A glycine lies exposed among the leucines of a helix in the target, an SRPBCC family protein from Parvibaculaceae, leaving a hollow in a greasy surface. Lysines flank this stretch, and nearby strands and loops complete the site.

Target sequence: MPSIEMTKAIKSPAQRVFETVAHLGEFAEAIPTITAAECLTDNETGSGSQWRIFRDIGGKERSTVFEVLEYEPAEWVRIVSEAGGATWDAGFEVTAKGKGKSGGSELIWTLDATPNSIKARLGLPLLMGAIEKALAPDLDAVKQYCESGS

The starting design was a 75-residue minibinder with two helices: SNNLTPEQAAARDKYQFTQMIKTSRKLKAVDKQIRAVEALGDDSDANKAKLKALNAKYSKHVMKLIALMFDFMES

Predicted complex (target, then binder):
């Protein structure tokens, strides 16, 4: 099963880093390639919240619905979606690092993909490599967003 | 499309998969060019502009590959 794990040190409190990645409206503002985000549920955050995220991919606007399955404030969020004949399972783990005013956070992003079709099984190894290359700038954007806002 | 014969669908699948492989190879080639320019250690304006153009090309190929793969996997 293809998977990605990326780690980023961020000079921002764990609560702010967590809110940036776990609150999908704010995540959309942090990521330049996301063009719009629409909340589909009464609860905008926390378990059971769902968002439609619009992204320009290859000159075509595409959208995907994301659902927050697990939500532990300031520590962990798990988000799932269906796209491209695969199930996508993303995790963000946030850990406070350091002490006092020198404190920051470590953000660990995991993404697992489970193919639901033969074509997805063939394509996912190449797609995961390309996605990893696209996501490194997204993690940098999250870092900049968190550090610029205090 | 949803009106393809089995032979036409197989040809589309082969074409899409071939395009994915070709785009992946182009990504690797551009990455090699980026690394070569960076290895020169030359901070001239000309080399900075070359790196900017190469990085833009790299990003374009990454996005093309992602689009091709979603189209392939969804069809």
């Amino acid at each position: 099963m293809p998977s990605i794990e990326m780690t980023k040190a961020i000079k921002s409190p764990a609560q702010r880093v967590f809110e940036t990645v776990a609150h999908l409206g704010e995540f959309a503002e942090a990521i330049p390639t996301i063009t719009a985000a629409e909340c589909l549920t009464d609860n905008e955050t926390g378990s059971g919240s769902q968002w439609r995220i619009f992204r320009d991919i290859g000159g075509k606007e595409r959208s995907t619905v994301f659902e927050v399955l697990e939500y532990e404030p300031a520590e962990w969020v798990r988000i799932v979606s269906e796209a491209g004949g695969a199930t996508w399972d993303a995790g963000f783990e946030v850990t406070a690092k350091g002490k006092g005013k020198s404190g920051g956070s470590e953000l660990i992003w995991t993404l697992d993909a489970t193919p639901n079709s033969i074509k997805a099984r063939l394509g996912l190894p190449l797609l995961m490599g390309a996605i990893e290359k696209a996501l490194a700038p997204d993690l940098d954007a999250v870092k900049q967003y968190c550090e610029s806002g205090s | 499309s949803n009106n393809l014969t089995p032979e036409q669908a197989a040809a589309r699948d082969k074409y899409q998969f071939t395009q994915m492989i070709k785009t992946s190879r182009k990504l690797k080639a551009v990455d090699k060019q980026i690394r070569a320019v960076e290895a020169l250690g030359d901070d001239s304006d000309a080399n900075k502009a070359k790196l900017k153009a190469l990085n833009a090309k790299y990003s374009k190929h990454v996005m093309k590959l992602i689009a091709l793969m979603f189209d392939f996997m969804e069809s």

All structures and binding outcomes here came from computation, and none was measured at the bench.

The first candidate carried A67→N in the binder's second helix, where alanine had rested against target I57. Predicted affinity was higher, and this became the running best. Asparagine kept that contact and hydrogen-bonded to target R62 and the backbone of I57, so a short amide probably suited these strands' polar groups.

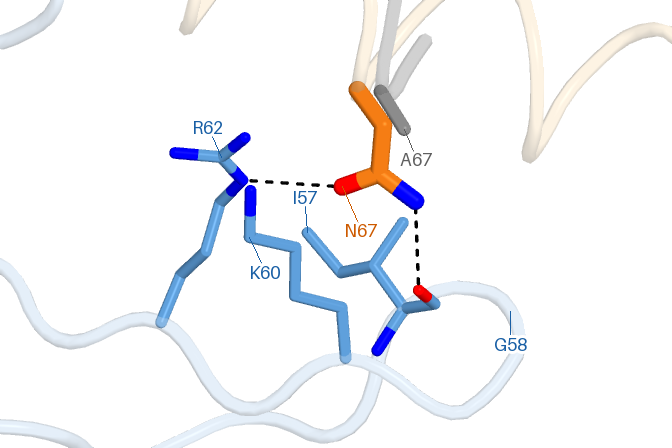
A67→N beside target I57 and R62, with the old side chain gray, the new one orange and target residues blue. Dashes in these pictures mark polar contacts in a single prediction; some don't hold up in repeat predictions, and the text doesn't count them.

Next, N67→L replaced the amide bonded to target I57 and R62. Predicted binding was weaker, so asparagine stayed. Leucine still touched target I57 but made no hydrogen bonds, suggesting that polarity mattered more here than bulk.

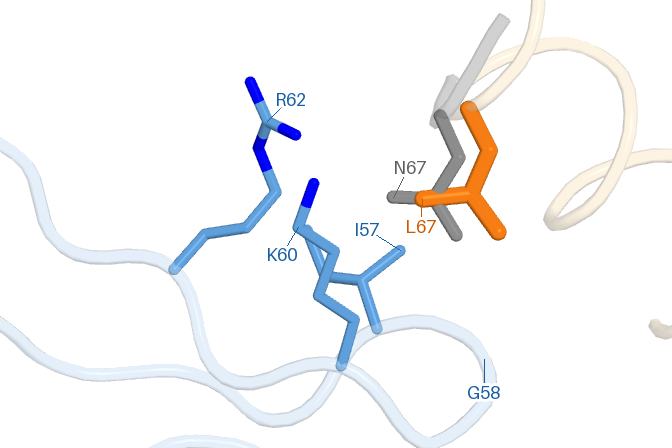
N67→L beside target I57 and R62.

In the first helix, M20→L changed a methionine lying against target G123. The candidate was predicted to bind worse and was dropped. Leucine only grazed target L126, and binder F17 and S24 lost their contacts with that helix. An unbranched chain may reach the glycine more easily.

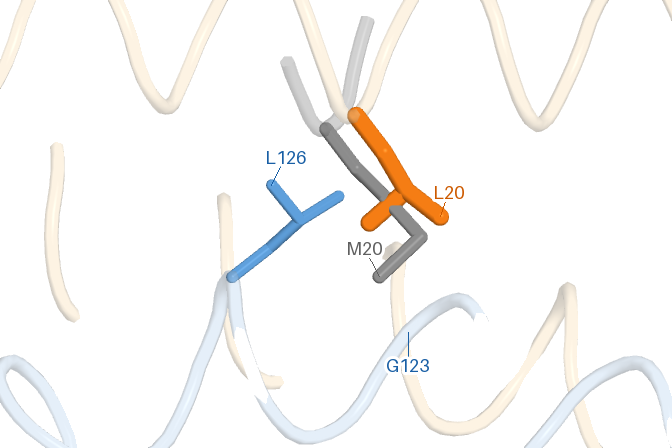
M20→L near target G123 and L126.

M69→Y put a ring where methionine had touched target G123, L124 and L127. It was predicted to stabilize the complex and was kept. Tyrosine held those contacts and reached the target's G84 loop, hydrogen-bonding to its backbone. The ring likely covered the hollow while delivering a hydroxyl to its polar rim.

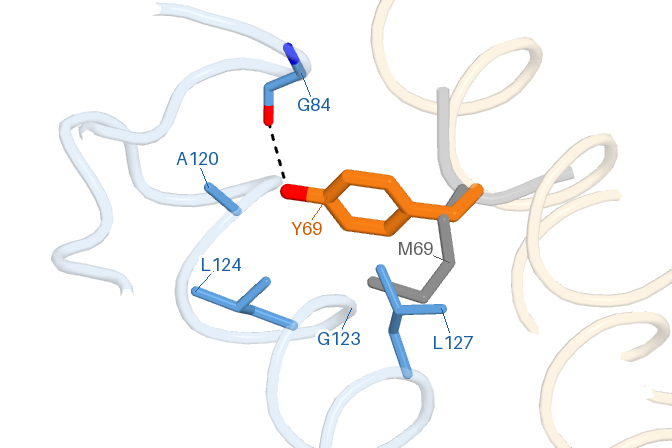
M69→Y among target G84, G123, L124 and L127.

One turn along, M73→V shortened a side chain that met target G84, K119 and A120. Predicted binding was stronger, and valine joined the running best. It touched the same residues, while binder Y69 gained target A120 and binder E74 lost a salt bridge to target R62. Perhaps the compact side chain let the tyrosine settle.

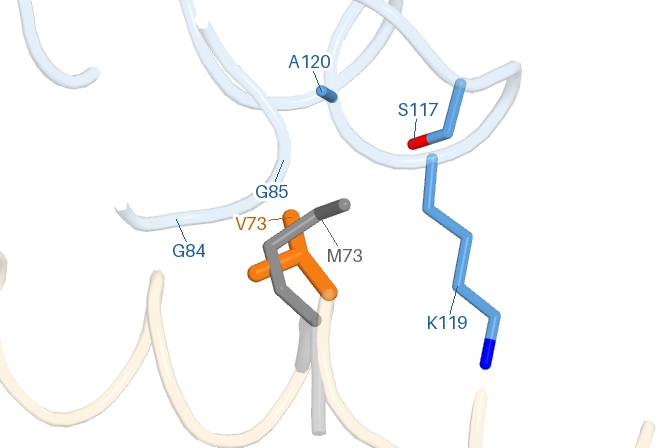
M73→V beside target G84, K119 and A120.

Y69→S removed the ring spanning the target's G84 loop and its helix from A120 to L127. The change was predicted to be damaging, and tyrosine remained. Serine made no lasting contact, presumably because its hydroxyl sat on too short a stalk.

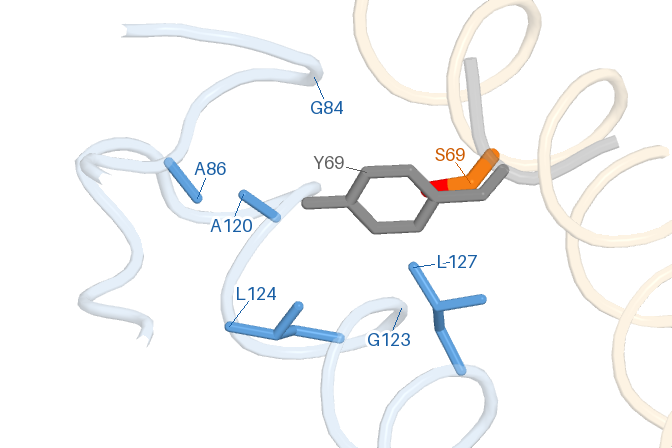
Y69→S among target G84, A120, G123 and L127.

L27→I, D31→E and Y69→M came together. The leucine had brushed target A130, the aspartate had paired with target K133, and the tyrosine had bridged loop and helix. Predicted affinity was about the same, and the running best stood. Isoleucine sat more firmly on target A130, glutamate lost the salt bridge, and methionine lost target G84 and L127. Since tyrosine had earlier outperformed methionine, gains elsewhere may have offset its removal.

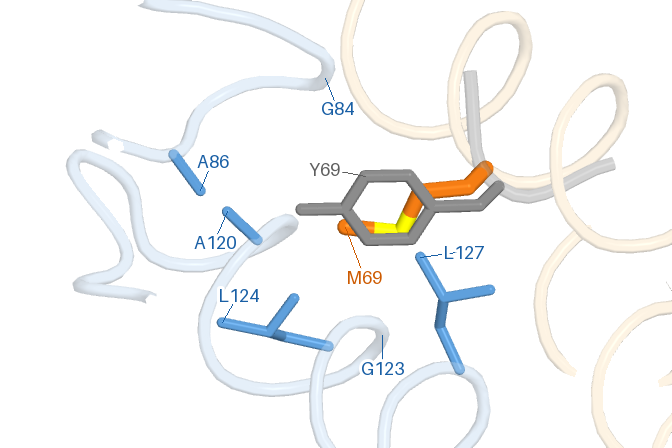
Y69→M among target G84, G123, L124 and L127.

Another candidate combined M20→I, I21→A and Y58→L. The methionine had lain on target G123 and L126, the isoleucine had grazed L126, and the tyrosine had leaned on target K133. The set was predicted to be tolerated, without gain, and was not kept. Binder I20 held only target L126, A21 still grazed it, and L58 met target K133. Added packing on target A130 possibly balanced the losses.

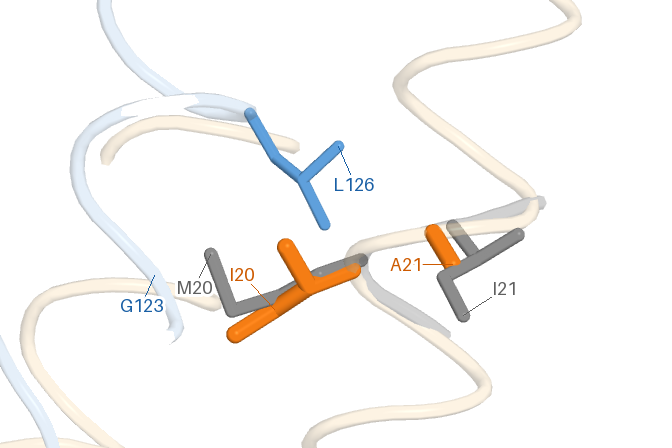
M20→I and I21→A near target G123 and L126.

Y58→L was then made alone, again removing the ring beside target K133. Predicted binding hardly moved, leaving the running best in place. This time leucine had no steady partner, but binder V62 picked up target A130 and K133, apparently making the ring dispensable.

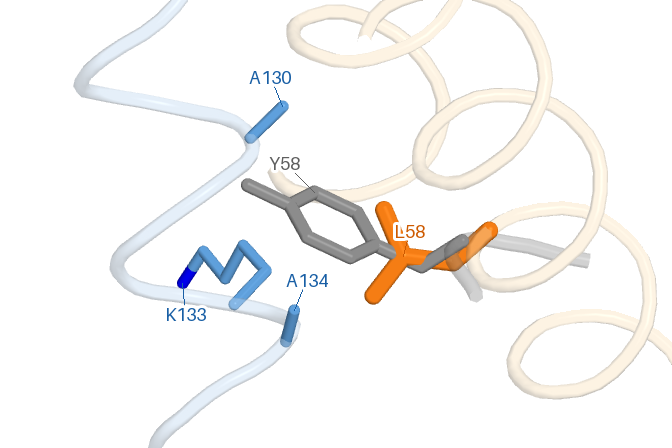
Y58→L near target A130, K133 and A134.

D45→A removed a second-helix charge that had no regular contact with the target. It was predicted to be neutral and was set aside. Alanine made no contact either, as expected so far from the interface.

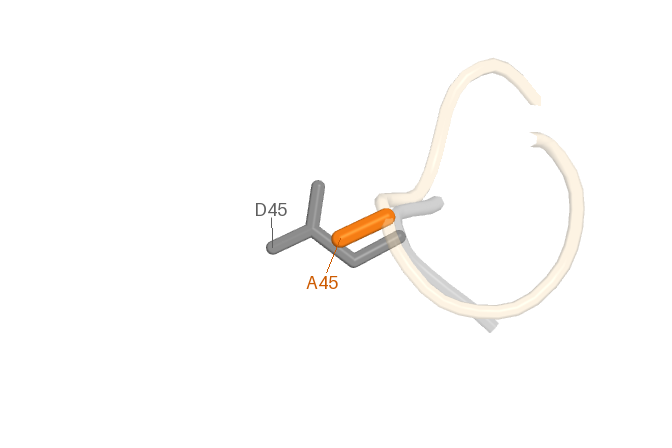
D45→A, with no target residue close enough to draw.

N55→E placed an acid where asparagine had skimmed target K133. Predicted affinity stayed level, and asparagine was retained. Glutamate formed no salt bridge, perhaps because both flexible charged groups were well served by water.

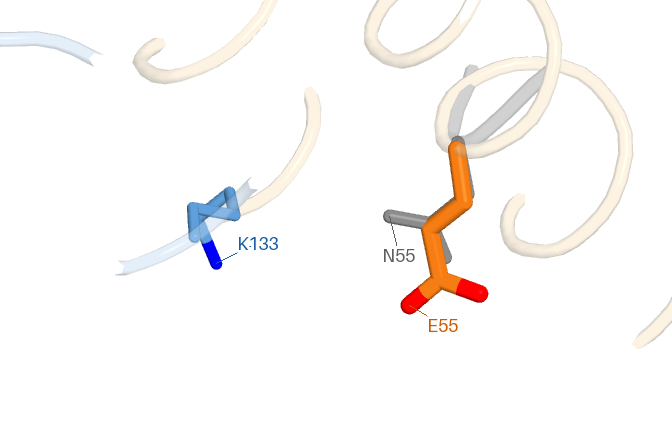
N55→E near target K133.

L27→W, I34→Y and Y58→I were tried jointly. The leucine had lightly touched target A130, while the isoleucine had grazed target K133 and the tyrosine had rested on it. This candidate was predicted to bind better and became the running best. Tryptophan spread over target G129, A130 and K133, binder I58 kept the lysine contact, and Y34 had no steady partner. A broad ring plausibly suits such small helix residues, though no change was tested alone, so the credit cannot be assigned.

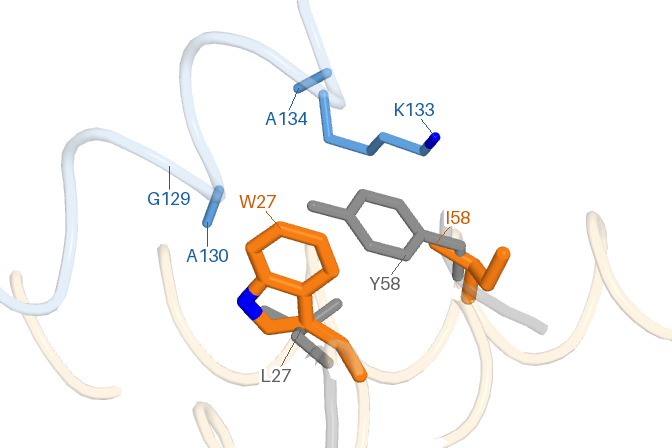
L27→W and Y58→I beside target G129, A130 and K133.

L65→F enlarged a side chain resting on target A130. With predicted binding essentially unchanged, it was not adopted. Phenylalanine also reached target L126 and L127, but binder M20 and I21 lost their contacts, so one patch of packing seemingly replaced another.

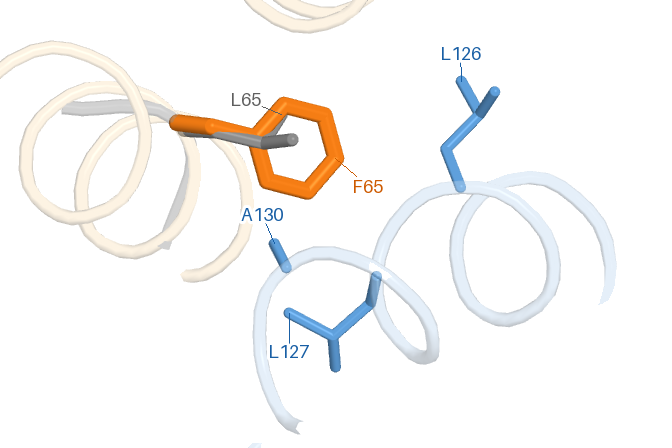
L65→F beside target L126, L127 and A130.

E74→Q neutralized a glutamate in glancing contact with target R62. The change was predicted to be tolerated, no more, and glutamate stayed. Glutamine was just as peripheral, and with the salt bridge already gone there was probably little to lose.

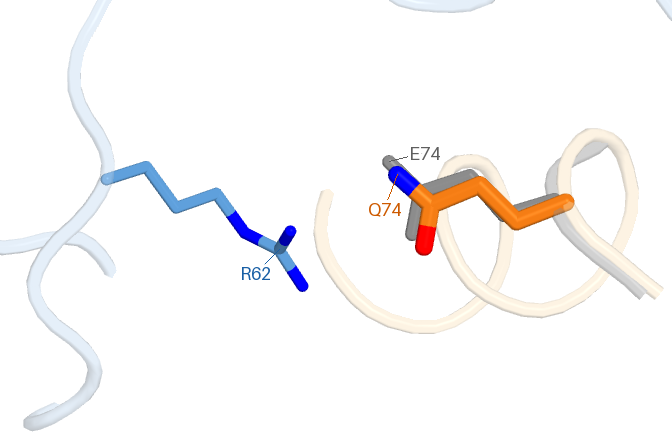
E74→Q near target R62.

D13→F, I21→P and N67→D altered, respectively, a salt bridge to target K119, a contact with target L126, and the hydrogen bonds to target I57 and R62. Predicted affinity was far lower, and all were discarded. Phenylalanine met target G123, proline lost contact, and aspartate traded the hydrogen bonds for a salt bridge to target K60. Proline could have distorted the first helix, but the lost polar interactions could also explain the result.

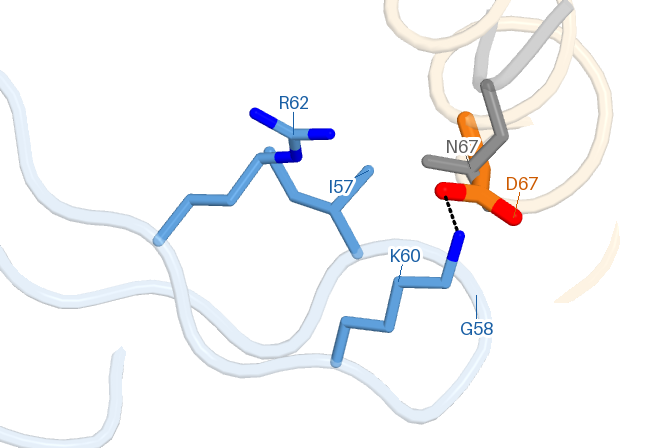
N67→D beside target I57, K60 and R62.

S24→A took the hydroxyl from a serine at the fringe of target L126. Predicted binding was much the same, and the running best held. Alanine touched that leucine just as lightly, suggesting the hydroxyl contributed little.

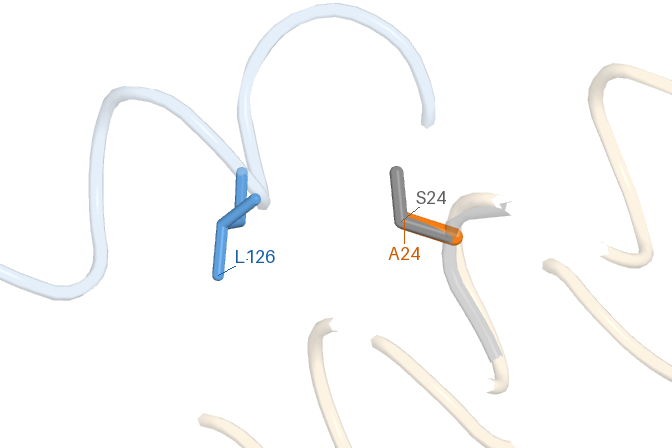
S24→A near target L126.

F72→P replaced a residue that lay against target K119 and hydrogen-bonded to it through the backbone. This was predicted to destabilize the complex and was rejected. Proline scarcely reached the lysine, and binder D13 and D31 lost their salt bridges. Losing the ring and straining the helix may have shifted the binder.

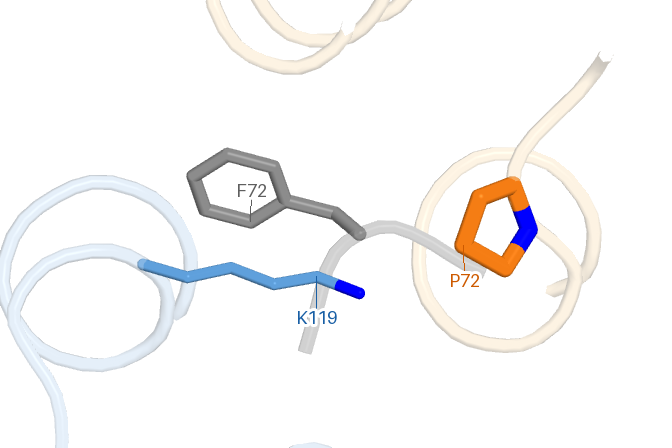
F72→P near target K119, with the old binder laid onto the new pose.

The best design overall carried L27→W, I34→Y, Y58→I, A67→N, M69→Y and M73→V, and was predicted to bind far better than the start.

Final sequence: SNNLTPEQAAARDKYQFTQMIKTSRKWKAVDKQYRAVEALGDDSDANKAKLKALNAKISKHVMKLINLYFDFVES

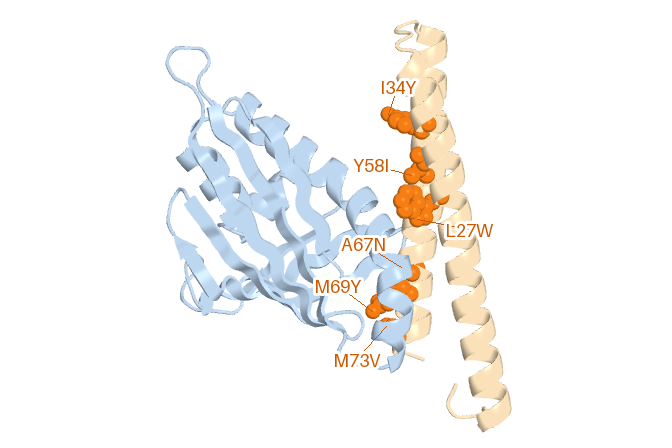
The final complex, with the target pale blue, the binder pale orange and side chains that differ from the start as orange spheres.

Taken together, the predictions favored a hydrophobic face along the target's helix, edged with hydrogen bonds. The clearest preferences on the binder were an amide at 67 for target I57 and R62, tyrosine at 69 to cross target G123 and reach the G84 backbone, and compact valine at 73. They also favored methionine over leucine at 20, and W27, Y34 and I58 as a set near target K133. In the model, binder I66 lay among target I57, L127 and I131, binder F72 and D13 held target K119, and binder D31 paired with target K133. The single changes at binder positions 24, 45, 55, 65 and 74 made little difference. The predictions argued against alanine or leucine at 67, serine at 69, and proline in the contacting helices, most directly at 72.